The binder covered a patch of the Pyrobaculum bis(5'-nucleosyl)-tetraphosphatase [asymmetrical] formed by an exposed β-strand, the loop leading into it and a neighboring helix, with a histidine and a tryptophan from earlier in the chain alongside. All structures and binding effects here were computed, and experiments might show otherwise.

Target sequence: MKFYERSAGAVVYTVDSRDVLYLLLHGKYGWDFPHGLVRLYETDEAAAVREILEETGLKVELIPAFKEEIRYKYSKKGRTIYREVVYFLARSREKDVVLSKEHDAYTWATREEALKLITRDETRAVLLKAWRKILETEKIIGKKI

Starting minibinder, 63 residues: MSDRLLYVFRLMGYKVRIYLTRKGRLKVTFTSPRSPPYIIYFRRPSLRRVIEIVAEFLERLNR

Predicted structure:
Amino acid sequence: MKFYERSAGAVVYTVDSRDVLYLLLHGKYGWDFPHGLVRLYETDEAAAVREILEETGLKVELIPAFKEEIRYKYSKKGRTIYREVVYFLARSREKDVVLSKEHDAYTWATREEALKLITRDETRAVLLKAWRKILETEKIIGKKI
Amino acid sequence: MSDRLLYVFRLMGYKVRIYLTRKGRLKVTFTSPRSPPYIIYFRRPSLRRVIEIVAEFLERLNR
């Protein structure tokens, strides 16, 4: 029998003096974007917003038309778990994070820093797609149509 | 009231400063001539755990 999990979260970013900074949380498995299990009868969007609030205390704006899904497997209690993680894109106007007990540290990282800190290739690919969407959405200096 | 500097040391070419913030959390800053500064905020781990995470962070950034 195969065991399945669905998680939802977001690439959470802020704009600081023209710089785009990405929120990374440090926990048991290293540095990652905030995400957690989707509850029964909960939408992906609702789960993402709830998990961000619970894990960081941040109230965020979801950016429309961004939803990226990754799939991988991992071992838990001797079982193989097939995991799907859906990532939205979320803007925060606040940088002051209040961590839950599941995480011991956070950082606001540049794109280059985040690419080095993230351990999973699939998650790095999500960051790159988020970066392109952010440039479009925030009209960052040096980007033209 | 400003953050209080607790420790200064060098690790992997960075000058590392550990501060106690007003809210009783730890803030770690990293400076080097070759990069912009980095900052990590901690919930309230032990100093040993902070150093472990800082070392992991710098190892990844220097890859």

In the starting model, the binder's fourth strand, including Tyr38 to Phe42, ran along target Asp104 to Thr107, paired through backbone hydrogen bonds. The binder's Lys23, Arg25 and Arg43 reached the preceding target loop, while its helix lay across target His26, Trp31 and the helical surface around Leu117. Each candidate was made from the running best, and all swaps were in the binder.

The first candidate, Leu61→Met, was predicted to bind better than the start. Near the end of the binder's helix, leucine had rested against target Glu113, Lys116 and Leu117, with a backbone hydrogen bond to Lys116. Methionine kept all of this, so the contacts did not explain the gain, though its flexible chain may have fitted more comfortably. This became the running best.

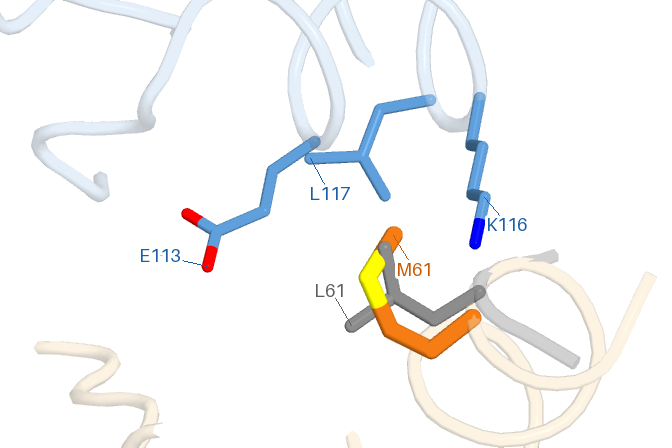
Leu61→Met, with the old side chain in gray, the new in orange, and target Glu113, Lys116 and Leu117 in blue. Dashes in these pictures mark polar contacts in a single prediction; only those that persist from model to model count as bonds in the text.

With Ile18→Val/Ile53→Val/Arg63→Gln, predicted affinity was higher, and all three swaps were carried forward. Position 18, in the second strand, had no lasting contact with the target. In the helix, Val53 lay against target His26 as isoleucine had, and terminal Gln63 only grazed target Lys116, like the arginine it replaced. No single swap could be credited.

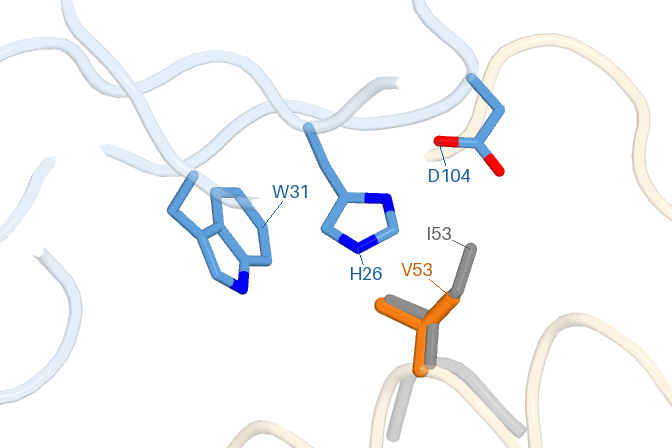
Ile53→Val, shown with target His26, Trp31 and Asp104.

Tyr41→Trp/Arg43→Ser/Arg60→Asn left predicted affinity about the same and was not kept. Trp41 preserved the strand pairing and packing with target Tyr106. Ser43 still met target Leu99 and Asp104 but lost arginine's hydrogen bonds to the backbone of Ser100, Lys101 and His103. In the helix, Asn60 retained target Leu117, gave up Lys116 and Thr119, and removed a positive charge near target Arg124. Losses and gains may have canceled.

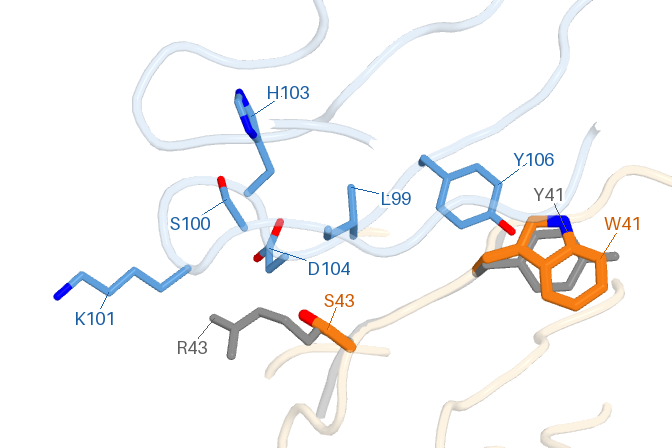
Arg43→Ser and Tyr41→Trp, with target Leu99, Ser100, Lys101, His103, Asp104 and Tyr106.

Ile40→Gly/Tyr41→Arg/Phe42→Leu was predicted to be severely damaging. These consecutive strand residues had lain against target Trp31, Tyr106 and Ala105, respectively, and the altered binder could not be placed reliably. Glycine removes a hydrophobic side chain and tends to destabilize strands, but the loss of either aromatic ring could also have contributed.

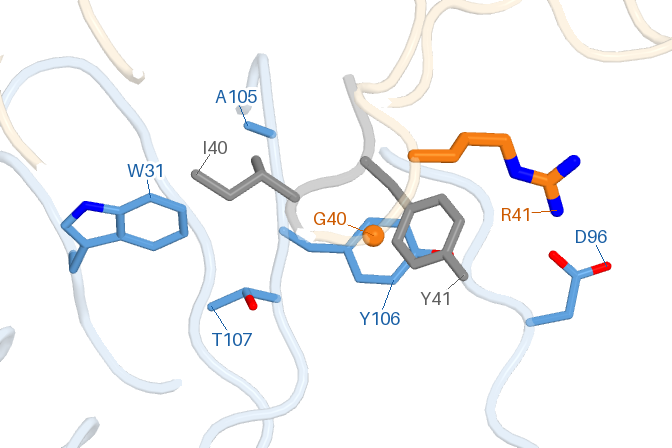
Ile40→Gly and Tyr41→Arg laid onto the earlier design's pose, with target Trp31, Asp96, Ala105, Tyr106 and Thr107.

Tyr7→Glu was predicted to be tolerated, with no gain. Neither side chain at this first-strand position engaged the target steadily. Binder Arg60 lost its contact with target Lys116, apparently at little cost, and tyrosine stayed.

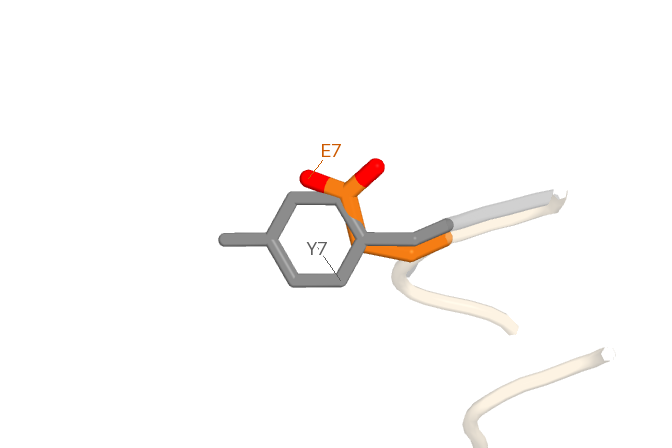
Tyr7→Glu, with no target residue near enough to draw.

The Phe57→Asp candidate was predicted to bind far more weakly. The phenyl ring had extended from the binder's helix onto target Trp31 and Leu117, whereas aspartate yielded no dependable arrangement of the complex. A short, charged side chain probably could neither fill that hydrophobic space nor repay the cost of shedding its water.

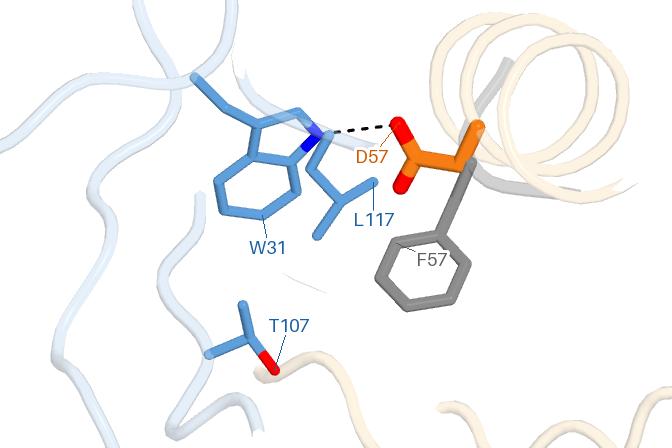
Phe57→Asp, shown with target Trp31, Thr107 and Leu117.

For Ile40→Phe/Phe42→Leu/Met61→His, predicted affinity was much lower. The original residues had touched target Trp31, Ala105 and the Glu113, Lys116 and Leu117 patch, respectively, and afterward the binder's position was uncertain. Crowding at 40, lost packing at 42 and a polar ring at 61 were all plausible causes that this candidate could not separate.

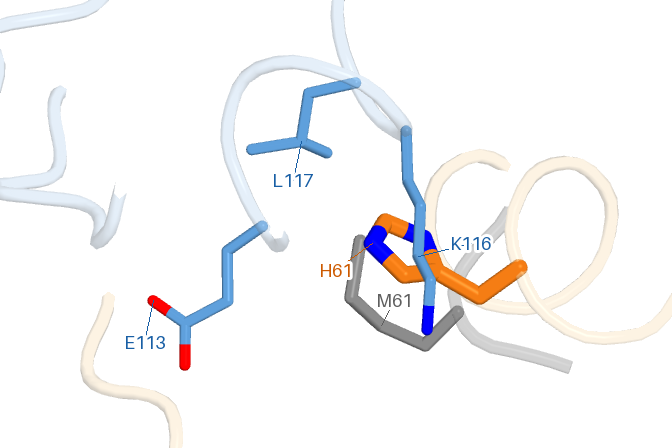
Met61→His, shown with target Glu113, Lys116 and Leu117.

Met61→Glu was computed to be strongly unfavorable. Where methionine had spanned target Glu113, Lys116 and Leu117, glutamate merely brushed Lys116, and the backbone hydrogen bond disappeared. Binder Arg60 also let go of that lysine, although Arg43 gained packing against target Asp104. Despite its charged residues, the patch seemed to act as a nonpolar surface, built from leucine and the aliphatic stems of its neighbors. Target Glu113 may also have repelled the new carboxylate.

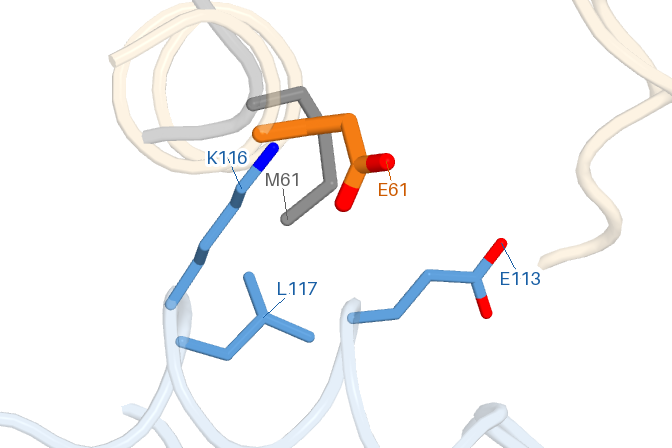
Met61→Glu, shown with target Glu113, Lys116 and Leu117.

Arg25→Met was computed to be neutral and was not adopted. From the third strand, arginine had formed a salt bridge with target Asp96 and a hydrogen bond to the backbone of Val97. Methionine instead settled against target Leu99 and Tyr106, apparently a fair exchange of polar interactions for hydrophobic ones.

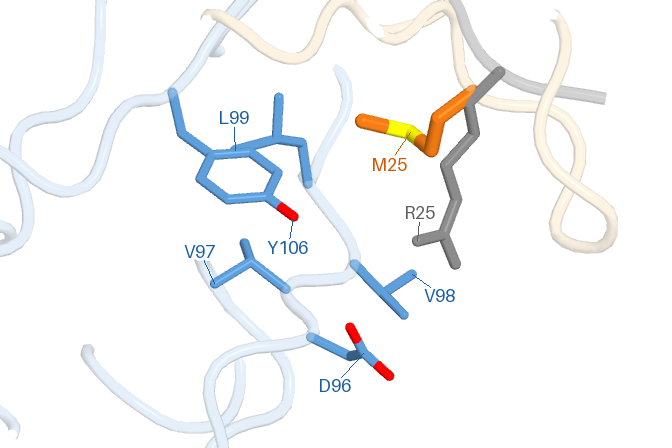
Arg25→Met, with target Asp96, Val97, Val98, Leu99 and Tyr106.

Arg49→Lys was predicted to be advantageous and entered the running best. At this helix position, lysine preserved the salt bridge with target Asp104 and added packing against it. Binder Arg43 now also packed against Asp104, and binder Val53 reached target Trp31. The smaller cationic group may have let the neighboring surfaces sit closer.

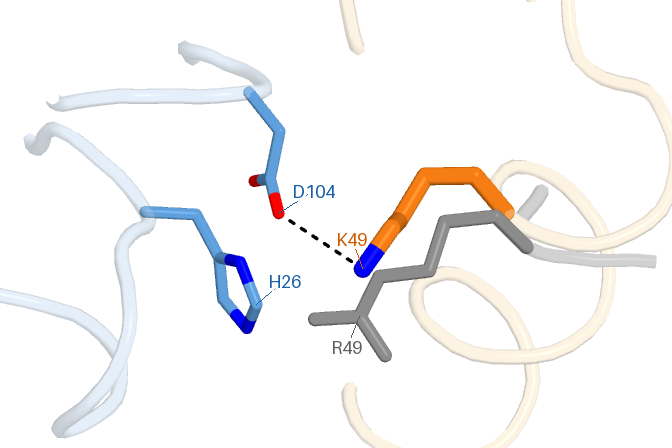
Arg49→Lys, shown with target His26 and Asp104.

Predicted affinity was essentially unchanged by Ile39→Thr, so isoleucine remained. Both residues bonded to target Thr107 through the binder's main chain. Both are also β-branched and suit a strand, which probably made the added polarity unimportant.

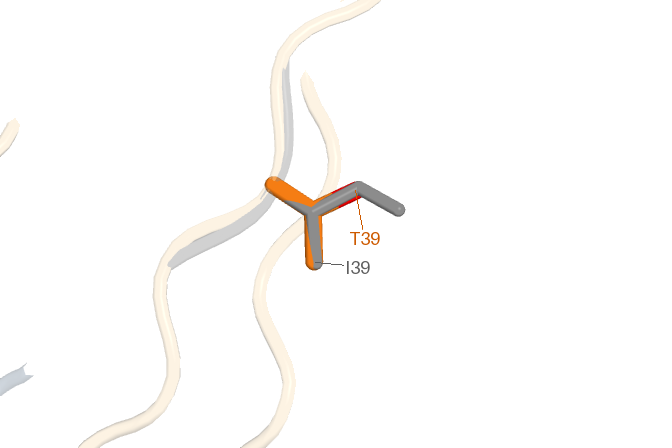
Ile39→Thr, with no target residue within drawing range.

With Lys23→Thr, the design was predicted to bind about as well as the running best, which stood. The loop lysine had formed a salt bridge with target Asp96, while threonine made no persistent contact. That bridge seemed to contribute little, as is common for ion pairs exposed to water.

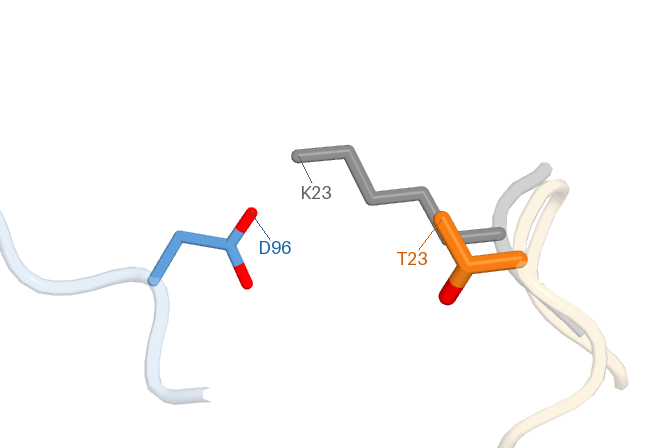
Lys23→Thr, shown with target Asp96.

The Arg43→Gln candidate was predicted to bind worse. Just beyond the fourth strand, arginine had lain against target Leu99, Lys101 and Asp104 and donated hydrogen bonds to the backbone of Ser100 and His103. Glutamine kept the main-chain pairing with Asp104 but otherwise reached only Leu99, through packing and a hydrogen bond to its backbone. Binder Lys23 gained packing against target Asp96. A poorer grip on the loop may explain the result, but serine had also lost those hydrogen bonds without a net penalty, so this reading requires that its companion swaps compensated.

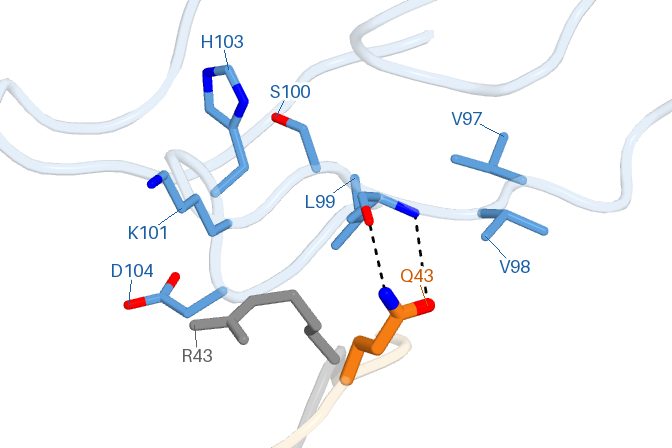
Arg43→Gln, with target Val97 through Lys101, His103 and Asp104.

Met61→Trp lowered predicted affinity sharply. The indole touched target Glu113 and Lys116 but lost Leu117 and the backbone hydrogen bond to Lys116, while binder Phe57 came away from target Trp31. Hydrophobicity alone seemed insufficient here: the bulky ring probably propped the helix away from the surface.

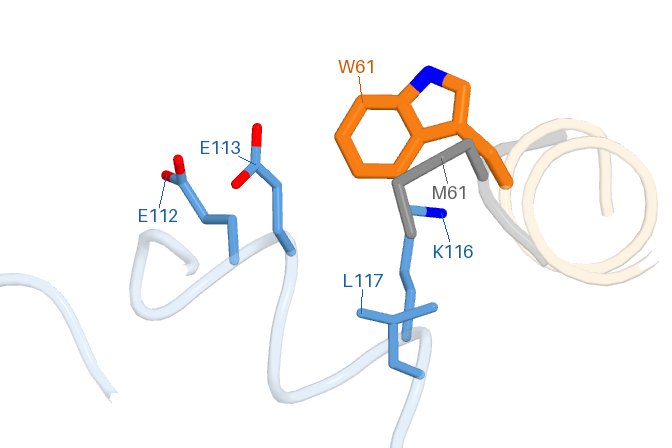
Met61→Trp, with target Glu112, Glu113, Lys116 and Leu117.

Gln63→Val was predicted to be tolerated but offered no advantage, and glutamine was retained. The glancing contact with target Lys116 vanished, suggesting that the binder's terminal side chain mattered little.

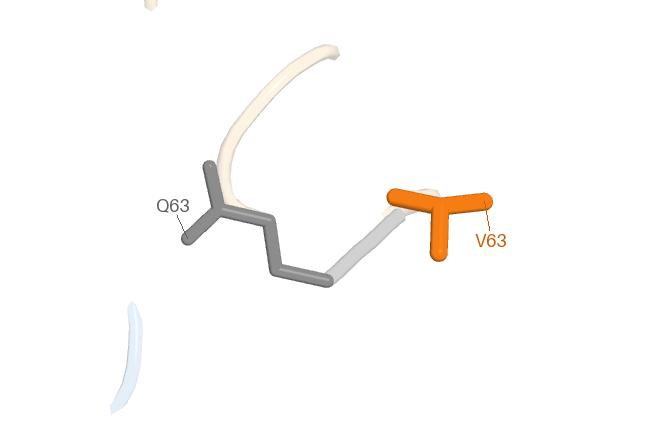
Gln63→Val, with no target residue close enough to show.

Tyr41→Arg was computed to be unfavorable. Arginine maintained both the backbone pairing and the packing with target Tyr106, and binder Arg43 even gained a hydrogen bond to the backbone of target Lys101, so the contacts did not account for the loss. Since tryptophan had been tolerated here alongside other swaps, an aromatic ring may simply be the better partner for Tyr106.

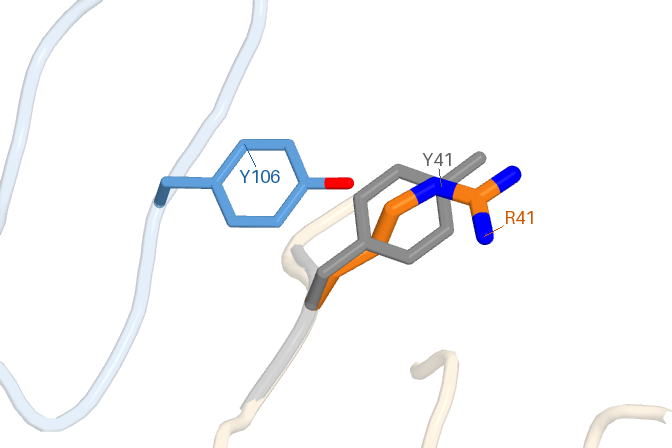
Tyr41→Arg, shown with target Tyr106.

The best design overall carried Ile18→Val/Arg49→Lys/Ile53→Val/Leu61→Met/Arg63→Gln. It was predicted to bind far more tightly than the start, and its interface was modeled with confidence.

Final sequence: MSDRLLYVFRLMGYKVRVYLTRKGRLKVTFTSPRSPPYIIYFRRPSLRKVIEVVAEFLERMNQ

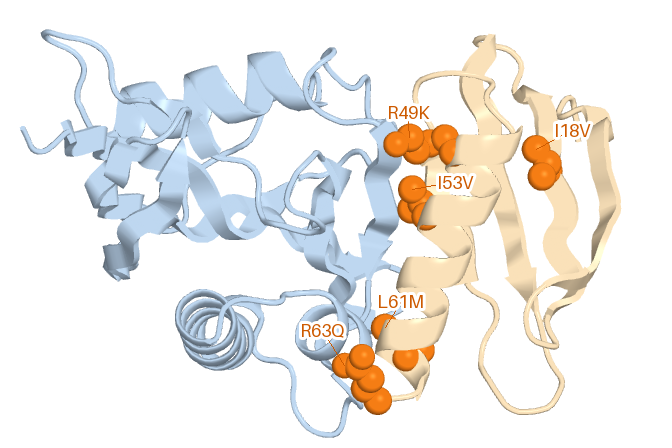
The whole final complex, with the target in pale blue, the binder in pale orange and side chains that differ from the start as orange spheres.

Against this target, the predictions favored a binder that paired a strand with target Asp104 to Thr107 and laid a hydrophobic helix face over target Trp31 and Leu117. On the binder's helix, that meant a nonpolar ring at 57 and a flexible, medium-sized nonpolar residue at 61, where methionine outdid leucine. Lysine was preferred to arginine at 49, opposite target Asp104, and a small hydrophobe served at 53. On and just beyond the strand, they favored an aromatic residue at 41 and arginine at 43 to reach the target loop's backbone. Ile40 and Phe42 looked worth preserving, though they were only changed in combinations.

Binder positions 7, 23, 25, 39 and 63 accepted the alternatives tried. The changes to avoid, by these predictions, were acidic residues at 57 or 61, a bulky ring at 61, arginine at 41, glutamine at 43, and replacing the strand's packing residues all at once.